# Redesigning a minibinder against a DUF4124 domain-containing protein

The target is a DUF4124 domain-containing protein from unclassified Hydrogenophaga.

Target sequence: MAGAAFAGVFKCKGPDGTVIFQDSACGPNTQSLQPAKADVGPAVNLSLPLAQRLKNPLDKRRLDAAIKISGMQMGLRKSLEHCQRNAPDQAAALQTLLNNWRSERASAISASERLIEKYLTMSERMDAFTKANEALSSIDLRASSDPAVNANNCKNAVTKIRTLLDTRYADVYAQVESGR

Starting binder sequence: SLEELIALLTPEERVKSEAYRAKYLAKLRAAKRARKGGPAATEEEVEENIRDAEYMQGVYIKYLLKQRREAQ

All structures and effects here come from a model that predicts the complex and rates its interface, not from measurement.

Round 1. What does p.Lys27Gln do in the binder's second helix? Prediction: binding is essentially unchanged, so the starting design stays. Glutamine still rests against target Met126, but trades lysine's salt bridge with target Asp127 for hydrogen bonds to target Asp127 and Thr130. In the shifted pose, these may compensate for the lost charge pair.

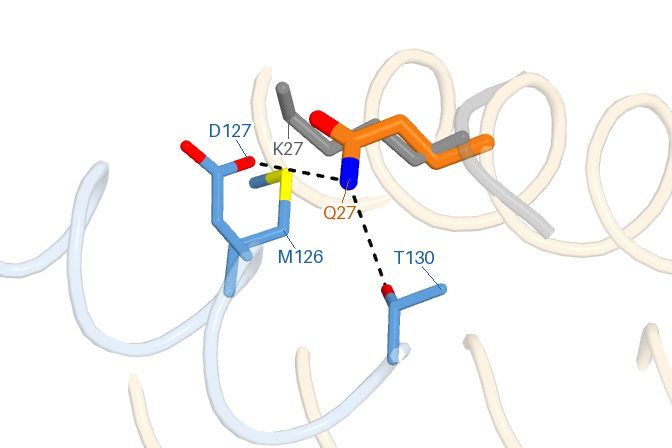
The p.Lys27Gln site, with the old side chain in gray, the new one in orange, and target Met126, Asp127 and Thr130 in blue. In every panel, a dashed line is a polar contact in that particular model; the discussion ignores those that don't recur across predictions.

Round 2. How does p.Asp52Phe fare in the third helix? Prediction: affinity is lower. Aspartate forms salt bridges with target Arg77 and Lys78 and a hydrogen bond with target Asn133. Phenylalanine only packs against target Met74 and Asn133, probably a poor exchange for a negative charge beside two positive ones.

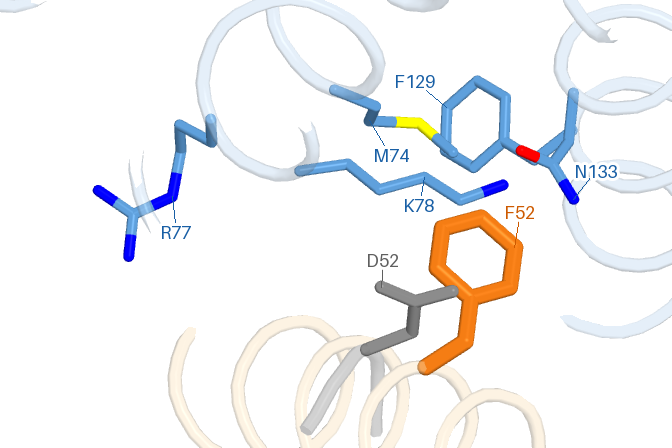
Binder p.Asp52Phe with target Met74, Arg77, Lys78, Phe129 and Asn133.

Round 3. Does p.Gln67Lys, late in the third helix, make a difference? Prediction: affinity stays about the same, and the replacement is not kept. The binder shifts, but neither side chain holds a lasting contact with the target.

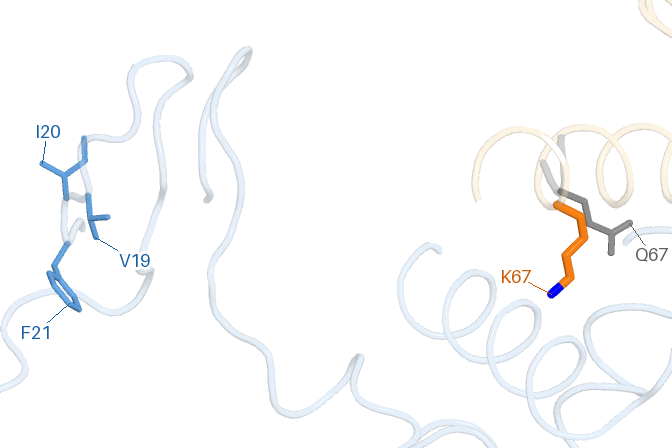
Binder p.Gln67Lys with target Val19, Ile20 and Phe21.

Round 4. What if p.Gln67Lys comes with p.Tyr20Phe in the second helix? Prediction: the pair binds more weakly. Binder position 67 still makes no stable contact. Phenylalanine preserves the packing against target Met122 and Met126, but lacks tyrosine's hydroxyl and loses the hydrogen bond to the Met122 backbone. Since p.Gln67Lys alone is neutral, that loss is the likelier cause.

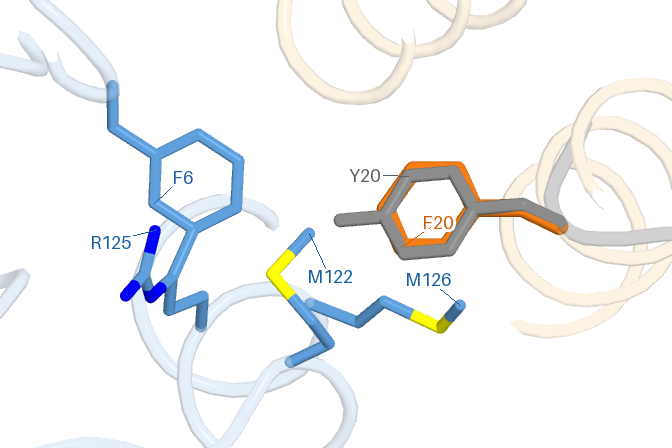
Binder p.Tyr20Phe with target Phe6, Met122, Arg125 and Met126.

Round 5. What does a large aromatic side chain do in p.Gln67Trp? Prediction: binding is reduced. The pose changes, yet tryptophan, like glutamine, has no consistent target partner, so the contacts do not explain the result.

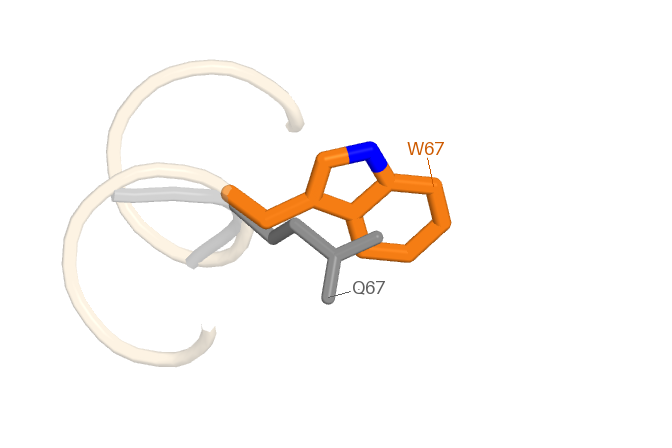
The p.Gln67Trp site, with the old binder laid onto the new pose and no target residue close enough to draw.

Round 6. What follows from trimming a binder loop residue with p.Leu9Ala? Prediction: the design binds more tightly and becomes the best design so far. Neither side chain steadily touches the target, so the effect is probably indirect. As the pose shifts, binder Tyr24 gains a hydrogen bond to the backbone of target Phe129, and binder Leu28 settles against target Asn133. Binder Glu48 gives up its packing on target Lys78 but escapes the like charge of target Asp140.

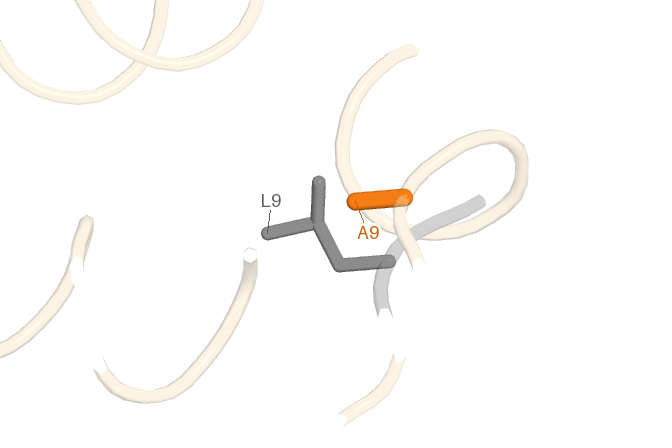
The p.Leu9Ala site, with no target residue close enough to draw.

Round 7. With Ala9 carried forward, how does the binder respond to the second-helix charge reversal p.Lys23Glu? Prediction: affinity drops. Both side chains lie against target Met126, but binder Tyr24 loses its packing and hydrogen bond with target Phe129, and binder Leu28 leaves target Thr130. Binder Glu48 also returns near target Asp140. These secondary changes may account for the drop.

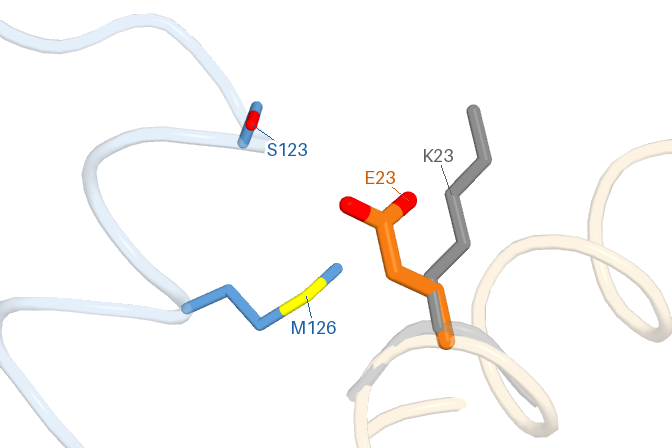
Binder p.Lys23Glu with target Ser123 and Met126.

Round 8. What happens when p.Lys23Glu is paired with p.Gly58Ala in the third helix? Prediction: binding is weaker than for the best design so far. Binder position 58 has no regular target contact before or after. Binder Tyr24 and Leu28 lose the same contacts as in round 7, so the alanine appears to offer no rescue.

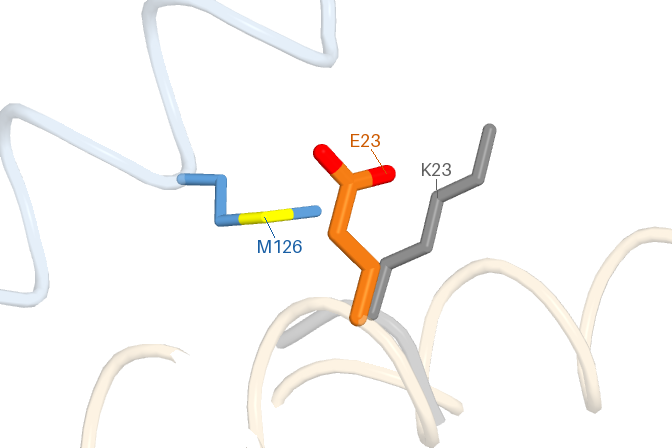
Binder p.Lys23Glu with target Met126.

Round 9. How does p.Val59Arg play out in the third helix? Prediction: affinity is much lower. Valine only grazes target Met122, whereas arginine reaches target Phe129 and hydrogen-bonds to target Ser70. However, the binder moves, its Tyr24 loses the backbone hydrogen bond, and its Leu28 parts from target Thr130 and Asn133. Accommodating arginine may cost more than its new contacts return.

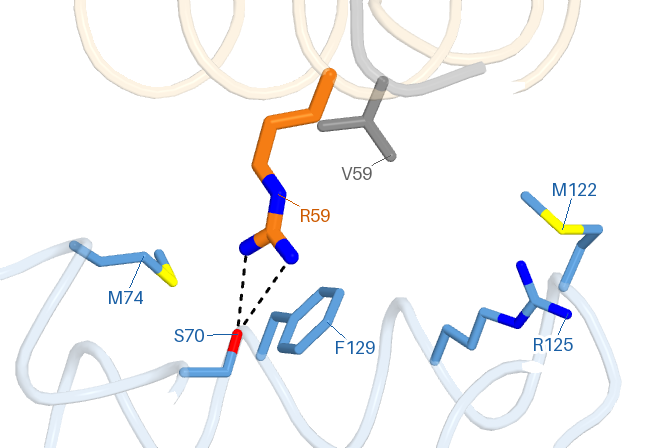
Binder p.Val59Arg with target Ser70, Met74, Met122, Arg125 and Phe129.

Round 10. What does a ring do to the second helix in p.Lys27Tyr? Prediction: binding is sharply reduced. Tyrosine lies against target Met126 and Asp127 with neither lysine's salt bridge nor the hydrogen bonds glutamine makes, suggesting that a polar link matters here. Binder Tyr24 also lets go of target Phe129 and bonds to target Thr130 instead.

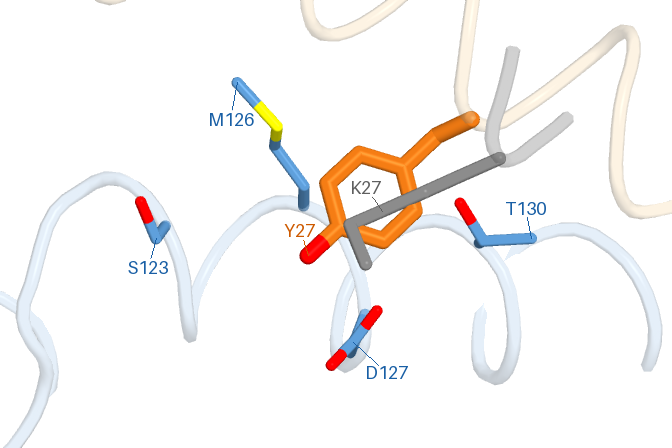
Binder p.Lys27Tyr with target Ser123, Met126, Asp127 and Thr130.

Round 11. What if a ring gives way to a flexible chain with p.Tyr20Met? Prediction: the design binds far more weakly. The new side chain still touches target Met126 but loses both the packing and the hydrogen bond at target Met122, while binder Tyr24 disengages from target Phe129. Together with round 4, this suggests that both ring and hydroxyl contribute.

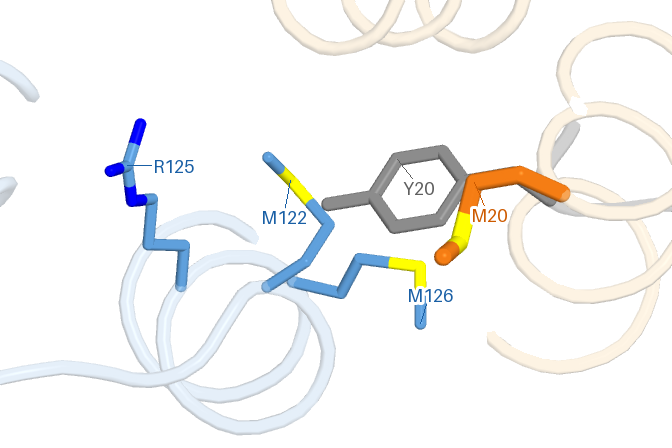
Binder p.Tyr20Met with target Met122, Arg125 and Met126.

Round 12. How do the second-helix neighbors p.Lys23Arg and p.Tyr24Lys fare together? Prediction: affinity falls steeply. Both original residues touch target Met126, and the tyrosine also holds target Phe129. Losing a ring from this nonpolar patch is a plausible cause, but the new pose is too uncertain to interpret, and neither replacement is tested alone.

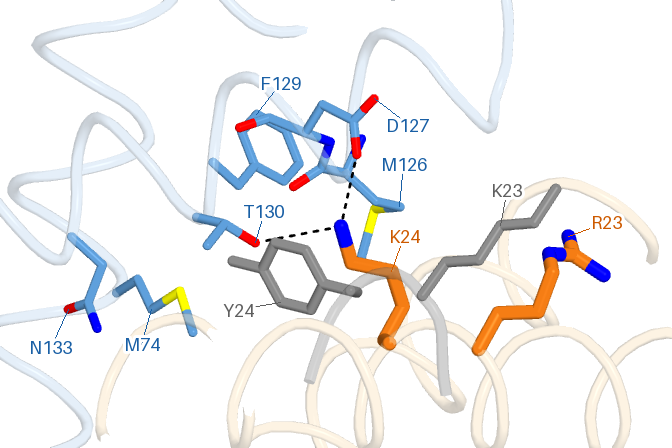
Binder p.Lys23Arg and p.Tyr24Lys with target Met74, Met126, Asp127, Phe129, Thr130 and Asn133.

Round 13. What comes of p.Arg51Trp and p.Met56Trp in the third helix? Prediction: binding is reduced. Binder position 51 leaves the like charge of target Arg85 for contacts with target Met74, Arg77, Lys78 and Glu81. Binder position 56 keeps target Phe129 and adds target Met74 and Arg125. The combined bulk may displace the binder's second helix, where Tyr24 loses its hydrogen bond and Leu28 its packing.

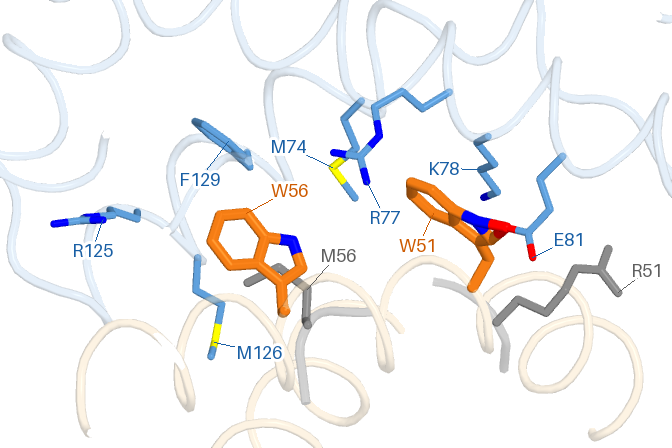
Binder p.Arg51Trp and p.Met56Trp with target Met74, Arg77, Lys78, Glu81, Arg125, Met126 and Phe129.

Round 14. Does p.Glu44Tyr, early in the third helix, alter binding? Prediction: there is no appreciable change, so glutamate stays. Both side chains lean on target Arg142. Tyrosine adds packing and moves the backbone hydrogen bond from target Ala143 to Leu141, while binder Arg35 loses its salt bridge with target Glu134. The exchange appears roughly even.

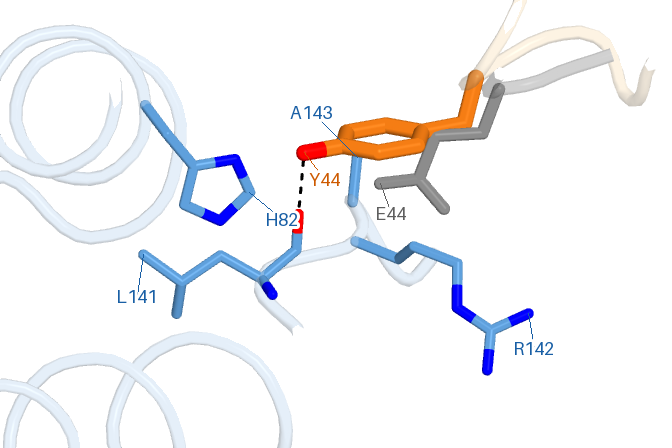
Binder p.Glu44Tyr with target His82, Leu141, Arg142 and Ala143.

Round 15. What happens with p.Pro39Lys in a loop and p.Val59Tyr in the third helix? Prediction: the design binds much more tightly and becomes the best design so far. Binder position 39 has no steady target partner either way. Where valine merely brushes target Met122, tyrosine packs against target Met122, Arg125 and Phe129 and hydrogen-bonds to that arginine. Binder Glu48 regains its packing on target Lys78 and, unlike in round 9, binder Tyr24 keeps its hydrogen bond. A ring with a polar tip plausibly suits this mixed surface, though neither replacement's contribution is isolated.

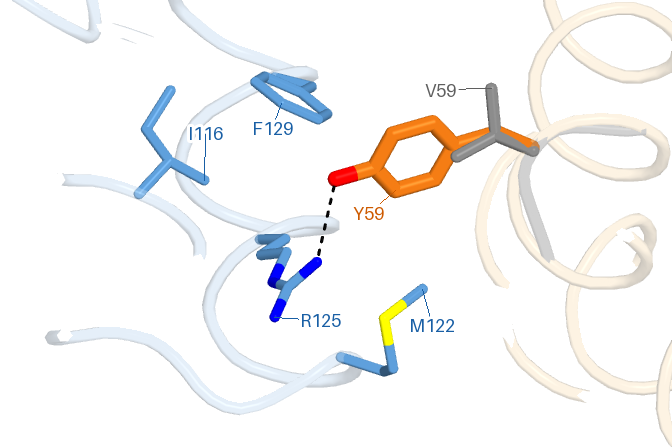
Binder p.Val59Tyr with target Ile116, Met122, Arg125 and Phe129, the old binder laid onto the new pose.

Round 16. With that pair carried forward, what do p.Lys23Glu and p.Arg35Ser do in the second helix? Prediction: binding is about the same, and neither is kept. Binder position 23 still touches target Met126, while serine gives up arginine's salt bridge with target Glu134. This time binder Tyr24 retains its contacts, which may explain the contrast with rounds 7 and 8.

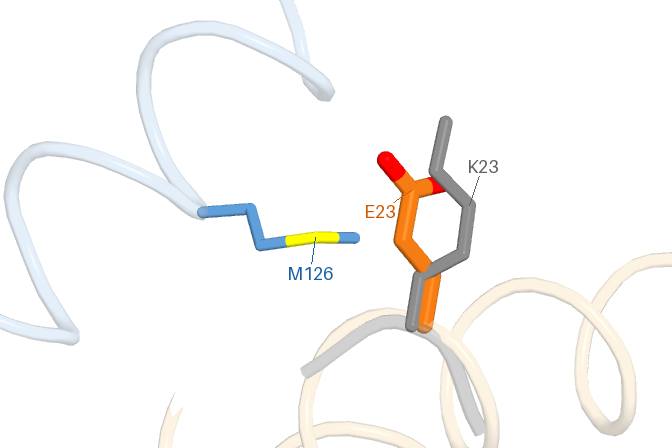
The p.Lys23Glu site beside target Met126.

Round 17. How does p.Arg35Lys, which conserves the charge, compare? Prediction: affinity holds level, so arginine remains. Lysine makes the same salt bridge with target Glu134. The shifted pose brings binder Lys32 near the like charge of target Lys78, with no evident net cost.

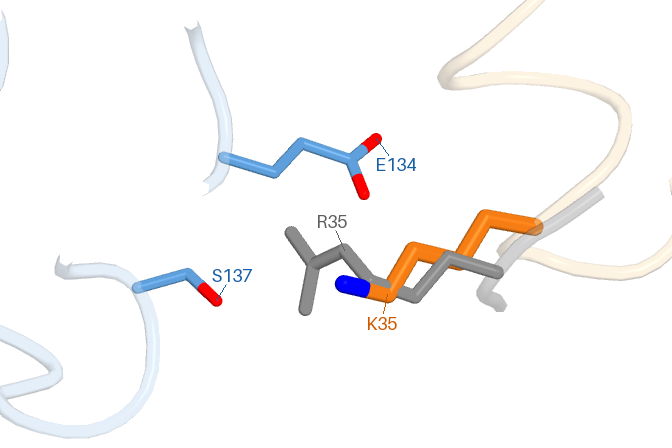
Binder p.Arg35Lys with target Glu134 and Ser137.

Round 18. What if two third-helix acids turn aromatic with p.Glu45Phe and p.Glu48Tyr? Prediction: affinity is lower. Binder position 45 makes no lasting contact in either form. Binder Tyr48 packs against target Lys78, Asp140 and Leu141 and bonds to the Leu141 backbone, but the salt bridge to Lys78 is gone. Binder Tyr24 also loses its hydrogen bond, and binder Lys36 nears the positive target Arg142. Any of these may contribute.

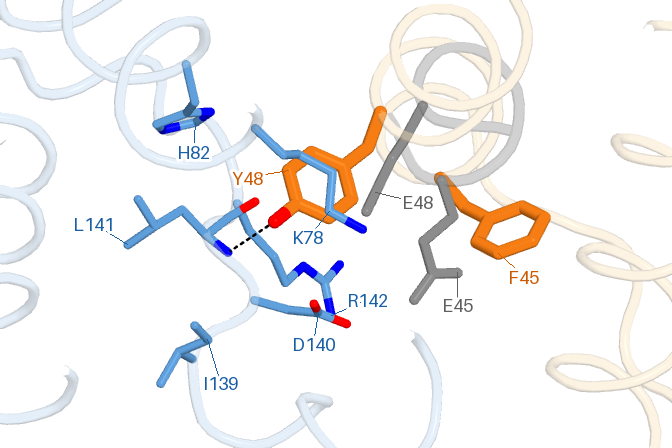
Binder p.Glu45Phe and p.Glu48Tyr with target Lys78, His82, Ile139, Asp140, Leu141 and Arg142.

The best design overall carries p.Leu9Ala, p.Pro39Lys and p.Val59Tyr. Its interface is modelled with confidence, and it is predicted to bind much more tightly than the starting design.

Final binder sequence: SLEELIALATPEERVKSEAYRAKYLAKLRAAKRARKGGKAATEEEVEENIRDAEYMQGYYIKYLLKQRREAQ

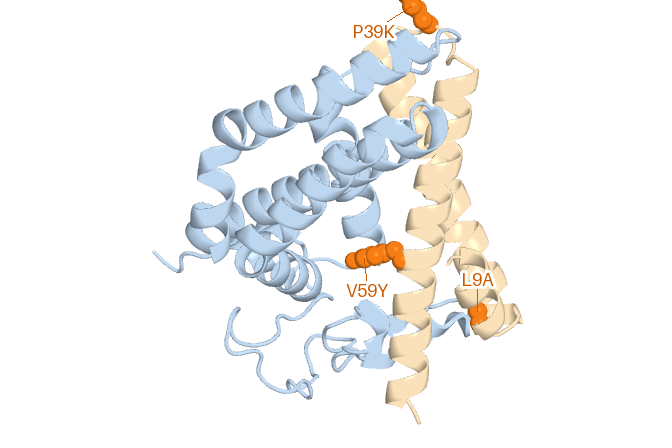
The whole final complex, with the target in pale blue, the binder in pale orange and the side chains that differ from the start as orange spheres.

So what does this target want from a binder? The predictions favor tyrosines that both pack and hydrogen-bond around target Met122, Arg125, Met126 and Phe129, supplied by binder positions 20, 24 and 59. Binder Met56, Tyr60 and Tyr63 add packing on the same patch. Around it, they favor matched polar partners: binder Asp52, and possibly Glu48, facing the positive patch of target Arg77 and Lys78, and lysine or glutamine at binder position 27 facing target Asp127. Binder positions 35 and 44 look more tolerant, and alanine at loop position 9 seems to help indirectly.

The predictions disfavor phenylalanine or methionine at binder position 20, arginine at 59, and aromatic rings in place of the salt bridges at 27 and 52. Extra local contacts are no guarantee of higher predicted affinity: several bulky replacements gain them, yet are predicted to bind more weakly in poses that break the hydrogen bond between binder Tyr24 and target Phe129.